A phenylalanine in a loop of the target, an inorganic pyrophosphatase from an unclassified Butyrivibrio, lay against several side chains of the starting binder, a nanobody. A helical phenylalanine and a cluster of acidic residues offered further contacts. All structures and binding effects described here came from a computer model's assessment of the interface, not from measurement.

Target sequence: MRKEHRDPDYSDIIGKLVNCKMDRPLGSTHPRFPQMVYPVNYGYVEGIFAGDGAEQDIYLLGINEPVEEYFGRVVAVYHRLNDNEDKWIVVPDGYEITEKEILDQISFQERFFEGELYM

Starting nanobody: QVQLAETGGGLVQPGGARTLSCAASESIGLGYIMGWYRQAPGKPRELVAEILVPEITNYGDSLKGRFTISRDNAANTVNLQMNNLAPEDTALYYCNAIKERHYYDLDYWGQGTQVTVSS

Numbering ran sequentially along each chain, without an antibody scheme. At the start, the nanobody's CDR1 and CDR2 loops covered the target's Phe33, Phe112 and Phe113, while CDR3 made polar contacts with target residues including Asp23, Arg32, Asp57 and Glu85. Every replacement was made in the nanobody, and each mutant was compared with its parent, the best design up to that point.

The first mutant combined isoleucine 33 to leucine in CDR1 with isoleucine 56 to valine in CDR2, and it came out behind in the prediction. Both isoleucines had rested on the target's Phe33, and Ile56 also on Gln35 and Met36. The mutant could not be placed on the target with confidence, and neither replacement could be blamed individually.

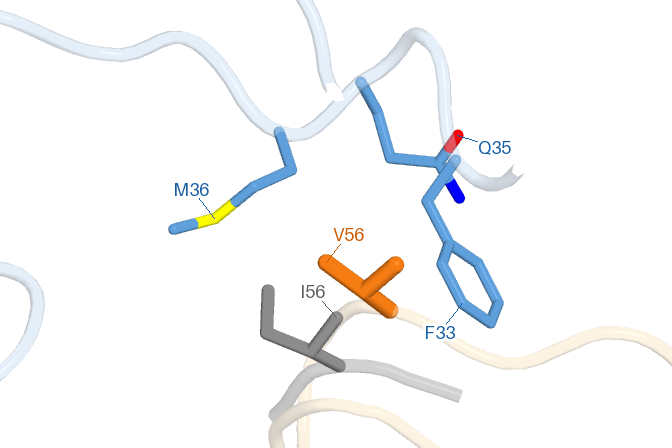
Isoleucine 56 to valine beside target Phe33, Gln35 and Met36, with the old side chain gray, the new one orange and target residues blue. These views use one predicted model apiece and draw its polar contacts as dashes; only those that persist from model to model count as bonds in the text.

Arginine 101 to glycine, in CDR3, left predicted affinity about the same. The arginine had formed salt bridges with target Asp52 and Glu85 and leaned on Ala54, which glycine only grazed. Exposed salt bridges compete with water, and these apparently added little. The parent was retained.

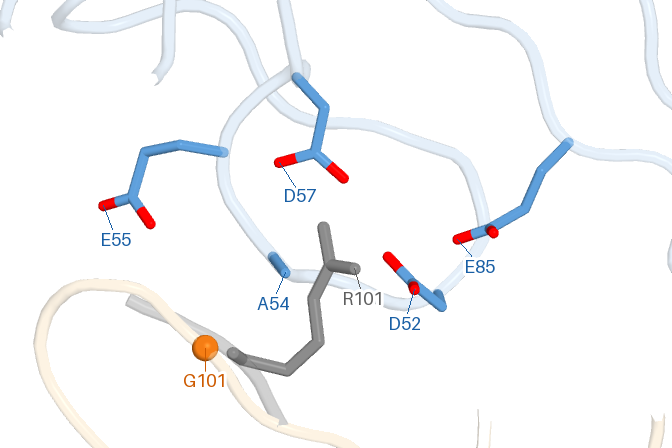
Arginine 101 to glycine near target Asp52, Ala54, Glu55, Asp57 and Glu85.

Leucine 52 to histidine, in CDR2, was level with the parent by the score and was not kept. The imidazole ring lay against the target's Phe33 as leucine had, suggesting that this contact did not require a purely hydrophobic partner.

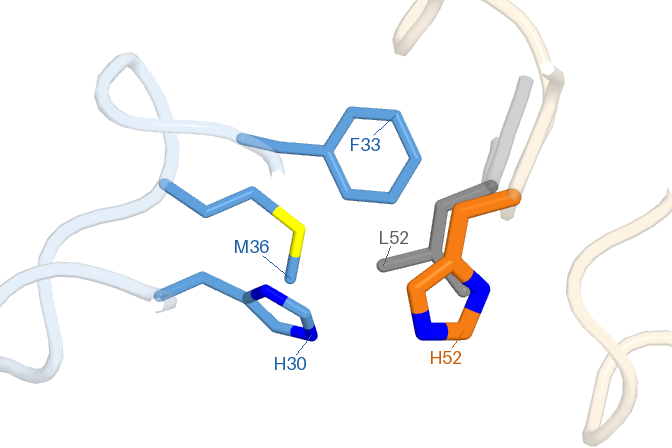
Leucine 52 to histidine with target His30, Phe33 and Met36.

With isoleucine 56 to leucine, the modelled interface improved. Leucine preserved the contacts with target Phe33, Gln35 and Met36 and also reached Phe112, although the nanobody's Leu30 left Phe112 and its Glu50 left Phe33. Branching one carbon farther from the backbone may have helped the side chain fit between the two rings. This mutant became the parent.

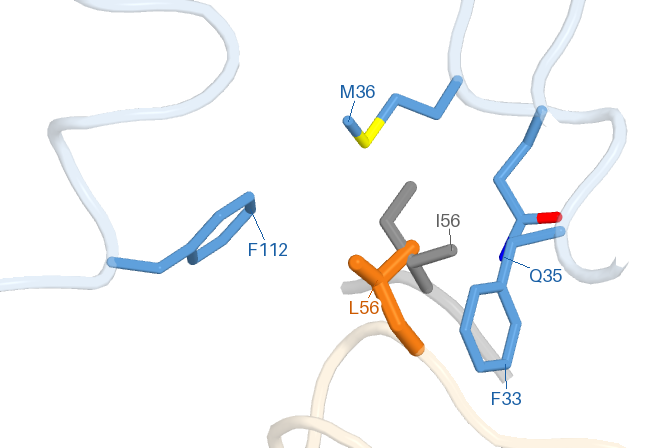
Isoleucine 56 to leucine among target Phe33, Gln35, Met36 and Phe112.

Leucine 52 to isoleucine made no real difference to predicted affinity. Either isomer covered the target's Phe33. Elsewhere, the nanobody's Glu55 gained a backbone hydrogen bond to target Gln35, while its Tyr103 lost a hydrogen bond to target Tyr44. Leucine stayed.

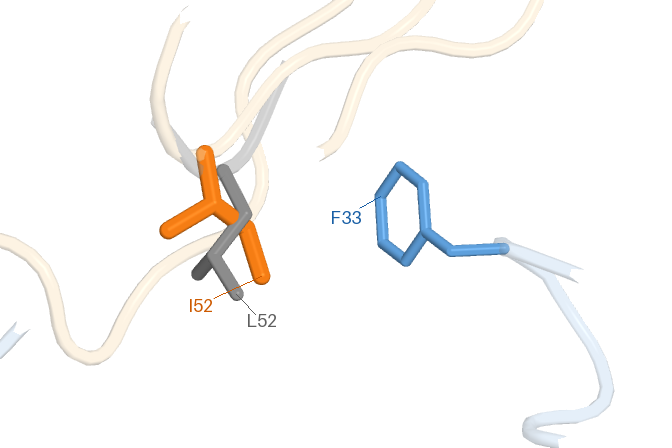
Leucine 52 to isoleucine against target Phe33.

When CDR3 received glutamate 100 to tryptophan, the modelled interface deteriorated. Glutamate had made a hydrogen bond to target His30 and a salt bridge with Arg32, whereas tryptophan simply lay on Pro31. A new hydrogen bond from the nanobody's Tyr37 to Arg32 evidently did not compensate. A small acid seemed to suit this basic patch better than a bulky ring, and the parent stood.

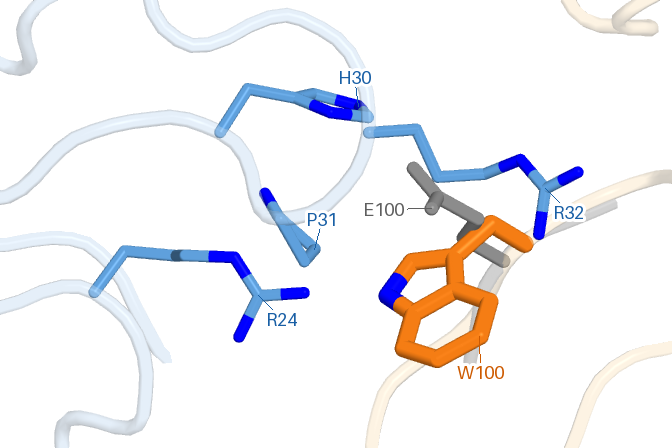
Glutamate 100 to tryptophan near target Arg24, His30, Pro31 and Arg32.

Leucine 52 to proline was inferior by the score and was dropped. Proline still met the target's Phe33, but the nanobody's Leu56 lost target Phe112, its Asn58 lost a hydrogen bond to the backbone of Arg32, and its Lys99 lost a salt bridge with Asp83. Since histidine and isoleucine had been tolerated, proline's constrained backbone was a plausible cause.

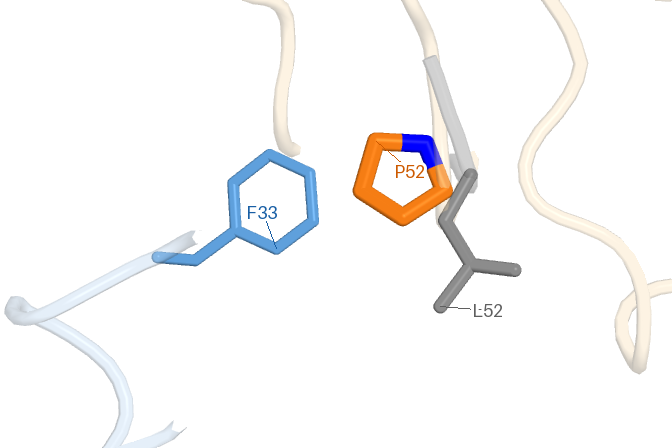
Leucine 52 to proline beside target Phe33.

A CDR2 mutant carrying leucine 56 to valine and asparagine 58 to tyrosine had lower predicted affinity. The shorter valine held the target's Phe33 but no longer reached Gln35, Met36 or Phe112. Tyrosine also stayed on Phe33, without asparagine's hydrogen bond to the Arg32 backbone. Either loss could have mattered, and both replacements were discarded.

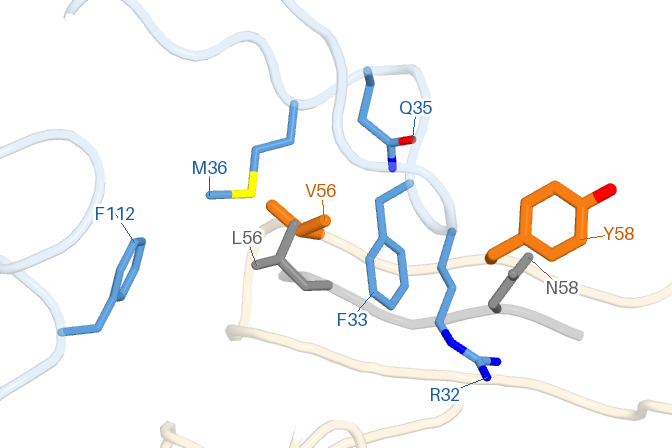
Leucine 56 to valine and asparagine 58 to tyrosine with target Arg32, Phe33, Gln35, Met36 and Phe112.

Tyrosine 103 to valine, in CDR3, came out even in the prediction. Tyrosine had hydrogen-bonded to target Tyr44 and lain against both Tyr44 and Glu55, while valine merely brushed Glu55. The large ring thus appeared dispensable, though new contacts elsewhere may have offset its loss. The parent was unchanged.

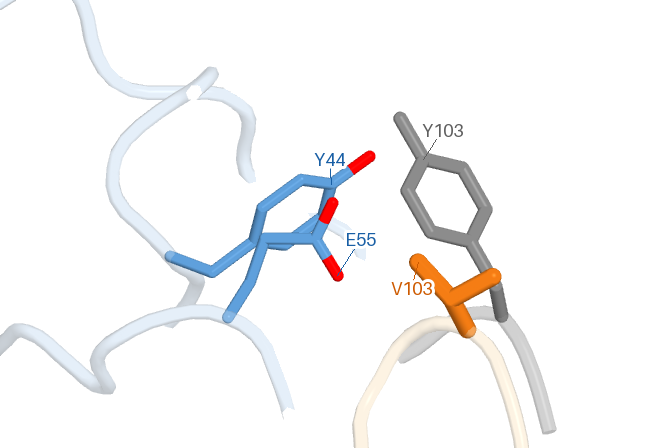
Tyrosine 103 to valine near target Tyr44 and Glu55.

Predicted affinity also held steady with arginine 101 to alanine, which was not adopted. In this parent, arginine had salt bridges with target Asp52, Asp57 and Glu85 and a hydrogen bond to the Glu55 backbone. Alanine kept only a faint contact with Ala54. As with glycine, an elaborate charged network seemed to be worth little overall.

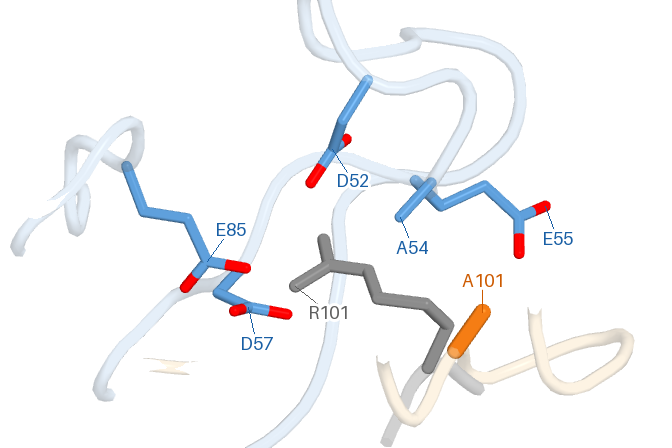
Arginine 101 to alanine with target Asp52, Ala54, Glu55, Asp57 and Glu85.

In CDR1, glycine 31 to threonine left the modelled interface no better or worse. Glycine had scarcely met target Asp83 and Phe113. Threonine settled against Asp83, but the nanobody's Lys99 lost its salt bridge to that residue, so one contact may have offset the other. Glycine remained.

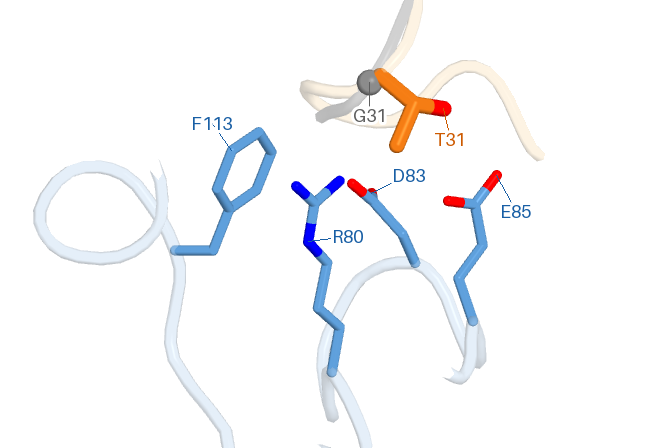
Glycine 31 to threonine near target Arg80, Asp83, Glu85 and Phe113.

Leucine 30 to isoleucine in CDR1, together with lysine 99 to histidine in CDR3, roughly tied with the parent by the score. Isoleucine kept leucine's contact with target Phe113 and added Asn82. Histidine exchanged lysine's salt bridges with Asp83 and Glu85 for a hydrogen bond to Glu85, and the nanobody's Glu100 switched from target Arg32 to Arg24. Opposing effects could have cancelled, and neither replacement was carried forward.

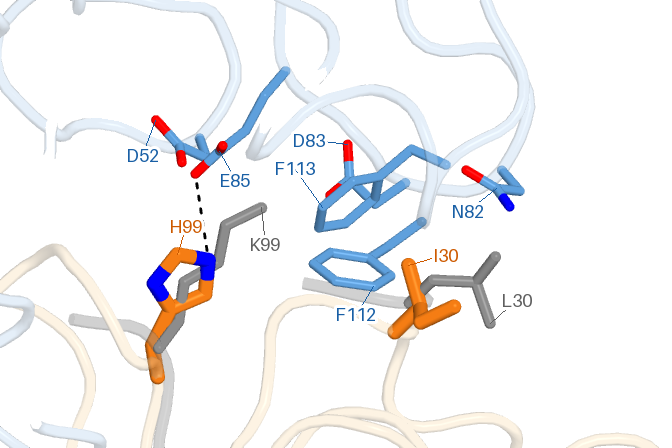
Leucine 30 to isoleucine and lysine 99 to histidine with target Asp52, Asn82, Asp83, Glu85, Phe112 and Phe113.

The pairing of leucine 52 to asparagine with tyrosine 103 to histidine came out ahead in the prediction. Asparagine stayed against the target's Phe33. Histidine still lay on Tyr44 but hydrogen-bonded to Glu55 instead of Tyr44, a reasonable match of imidazole and carboxylate. In CDR2, Val53 gained target Phe113 and Pro54 gained Phe112, which Leu56 gave up. The benefit could not be assigned to either replacement, and both entered the new parent.

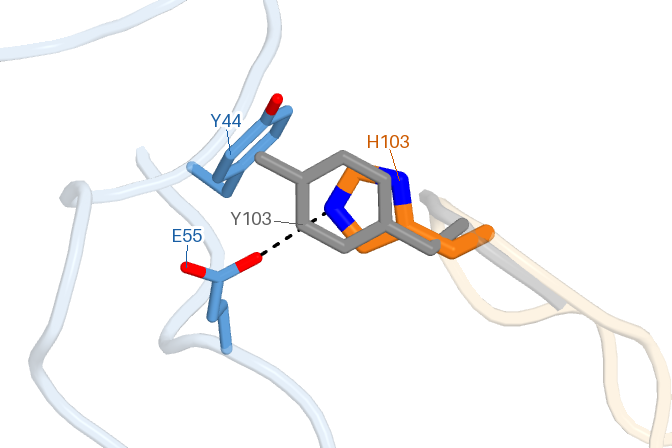
Tyrosine 103 to histidine beside target Tyr44 and Glu55.

After isoleucine 51 to valine, in CDR2, predicted affinity decreased, and the mutant was set aside. Both side chains only skimmed the target's Phe33, so the contacts offered no explanation. The missing methyl group may have supported the loop from within.

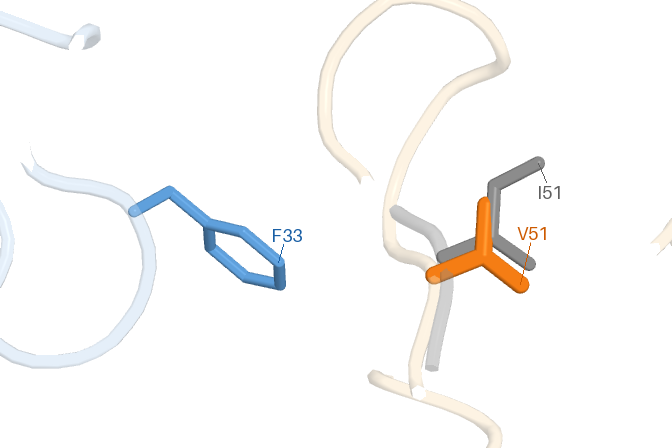
Isoleucine 51 to valine near target Phe33.

Proline 54 to alanine, also in CDR2, was superior by the score and was carried forward. Alanine rested on the target's Phe112 as proline had, and no other contacts changed. Releasing the backbone from proline's ring perhaps let the loop sit more comfortably.

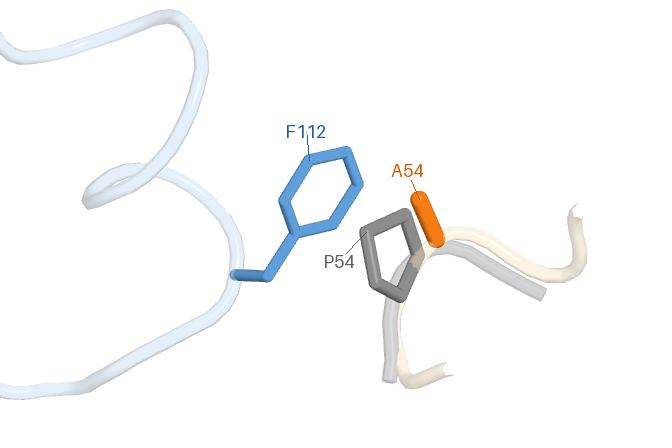
Proline 54 to alanine against target Phe112.

Predicted affinity increased with glycine 29 to lysine in CDR1, and this mutant became the parent. Glycine had grazed target Asp83, and lysine only grazed Asn82 and Asp83, while the nanobody's Arg101 lost its salt bridge with Glu85. No new bond accounted for the gain, although a positive charge near this acidic surface could have helped at a distance.

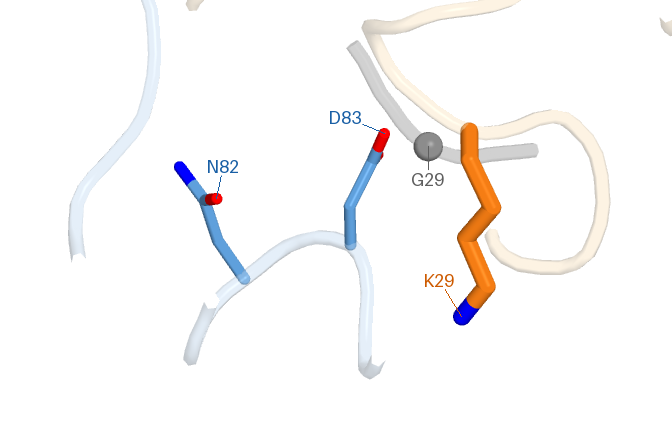
Glycine 29 to lysine near target Asn82 and Asp83.

Lysine 29 to valine fell behind in the prediction, so lysine stayed. Valine made no stable contact with the target, and the nanobody's Lys99 regained a salt bridge with Glu85 without rescuing the mutant. This fitted a role for lysine's charge or reach, though it did not distinguish them.

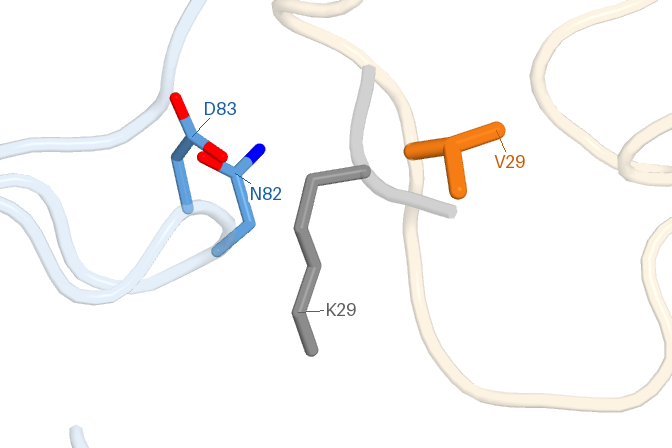
Lysine 29 to valine near target Asn82 and Asp83.

The best design overall carried glycine 29 to lysine, leucine 52 to asparagine, proline 54 to alanine, isoleucine 56 to leucine and tyrosine 103 to histidine. It came out far ahead of the starting nanobody in the prediction, with a confidently modelled interface.

Final nanobody: QVQLAETGGGLVQPGGARTLSCAASESIKLGYIMGWYRQAPGKPRELVAEINVAELTNYGDSLKGRFTISRDNAANTVNLQMNNLAPEDTALYYCNAIKERHHYDLDYWGQGTQVTVSS

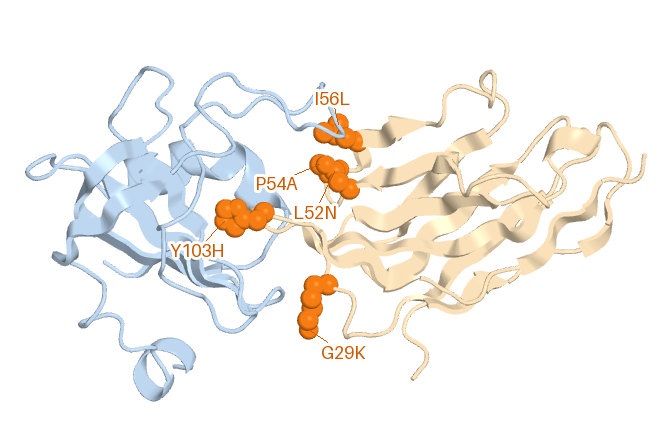
The whole final complex, with the target pale blue, the nanobody pale orange and the side chains that differ from the start as orange spheres.

Against this target, the predictions favored close coverage of its phenylalanines. The nanobody's Ile33, Glu50, Asn52, Leu56 and Asn58 surrounded target Phe33, while its Val53 and Ala54 met Phe112, with Val53 also on Phe113. Leucine was preferred at nanobody position 56, isoleucine at 51 and alanine at 54, and position 52 accepted both polar and hydrophobic side chains.

Around that core, the favored design offered acids to the target's basic loop: Glu100 to target His30, and Glu50 and Asp105 to Arg32. Facing the target's acids, it had lysine at 29 and histidines at 102 and 103. His102, never varied, hydrogen-bonded to target Asp23 and Asp57, whereas the salt bridges of the nanobody's Arg101 appeared expendable. The predictions argued against proline at nanobody position 52, tryptophan at 100 and valine at 29 or 51, and less certainly against valine at 56, which was tried only alongside other replacements.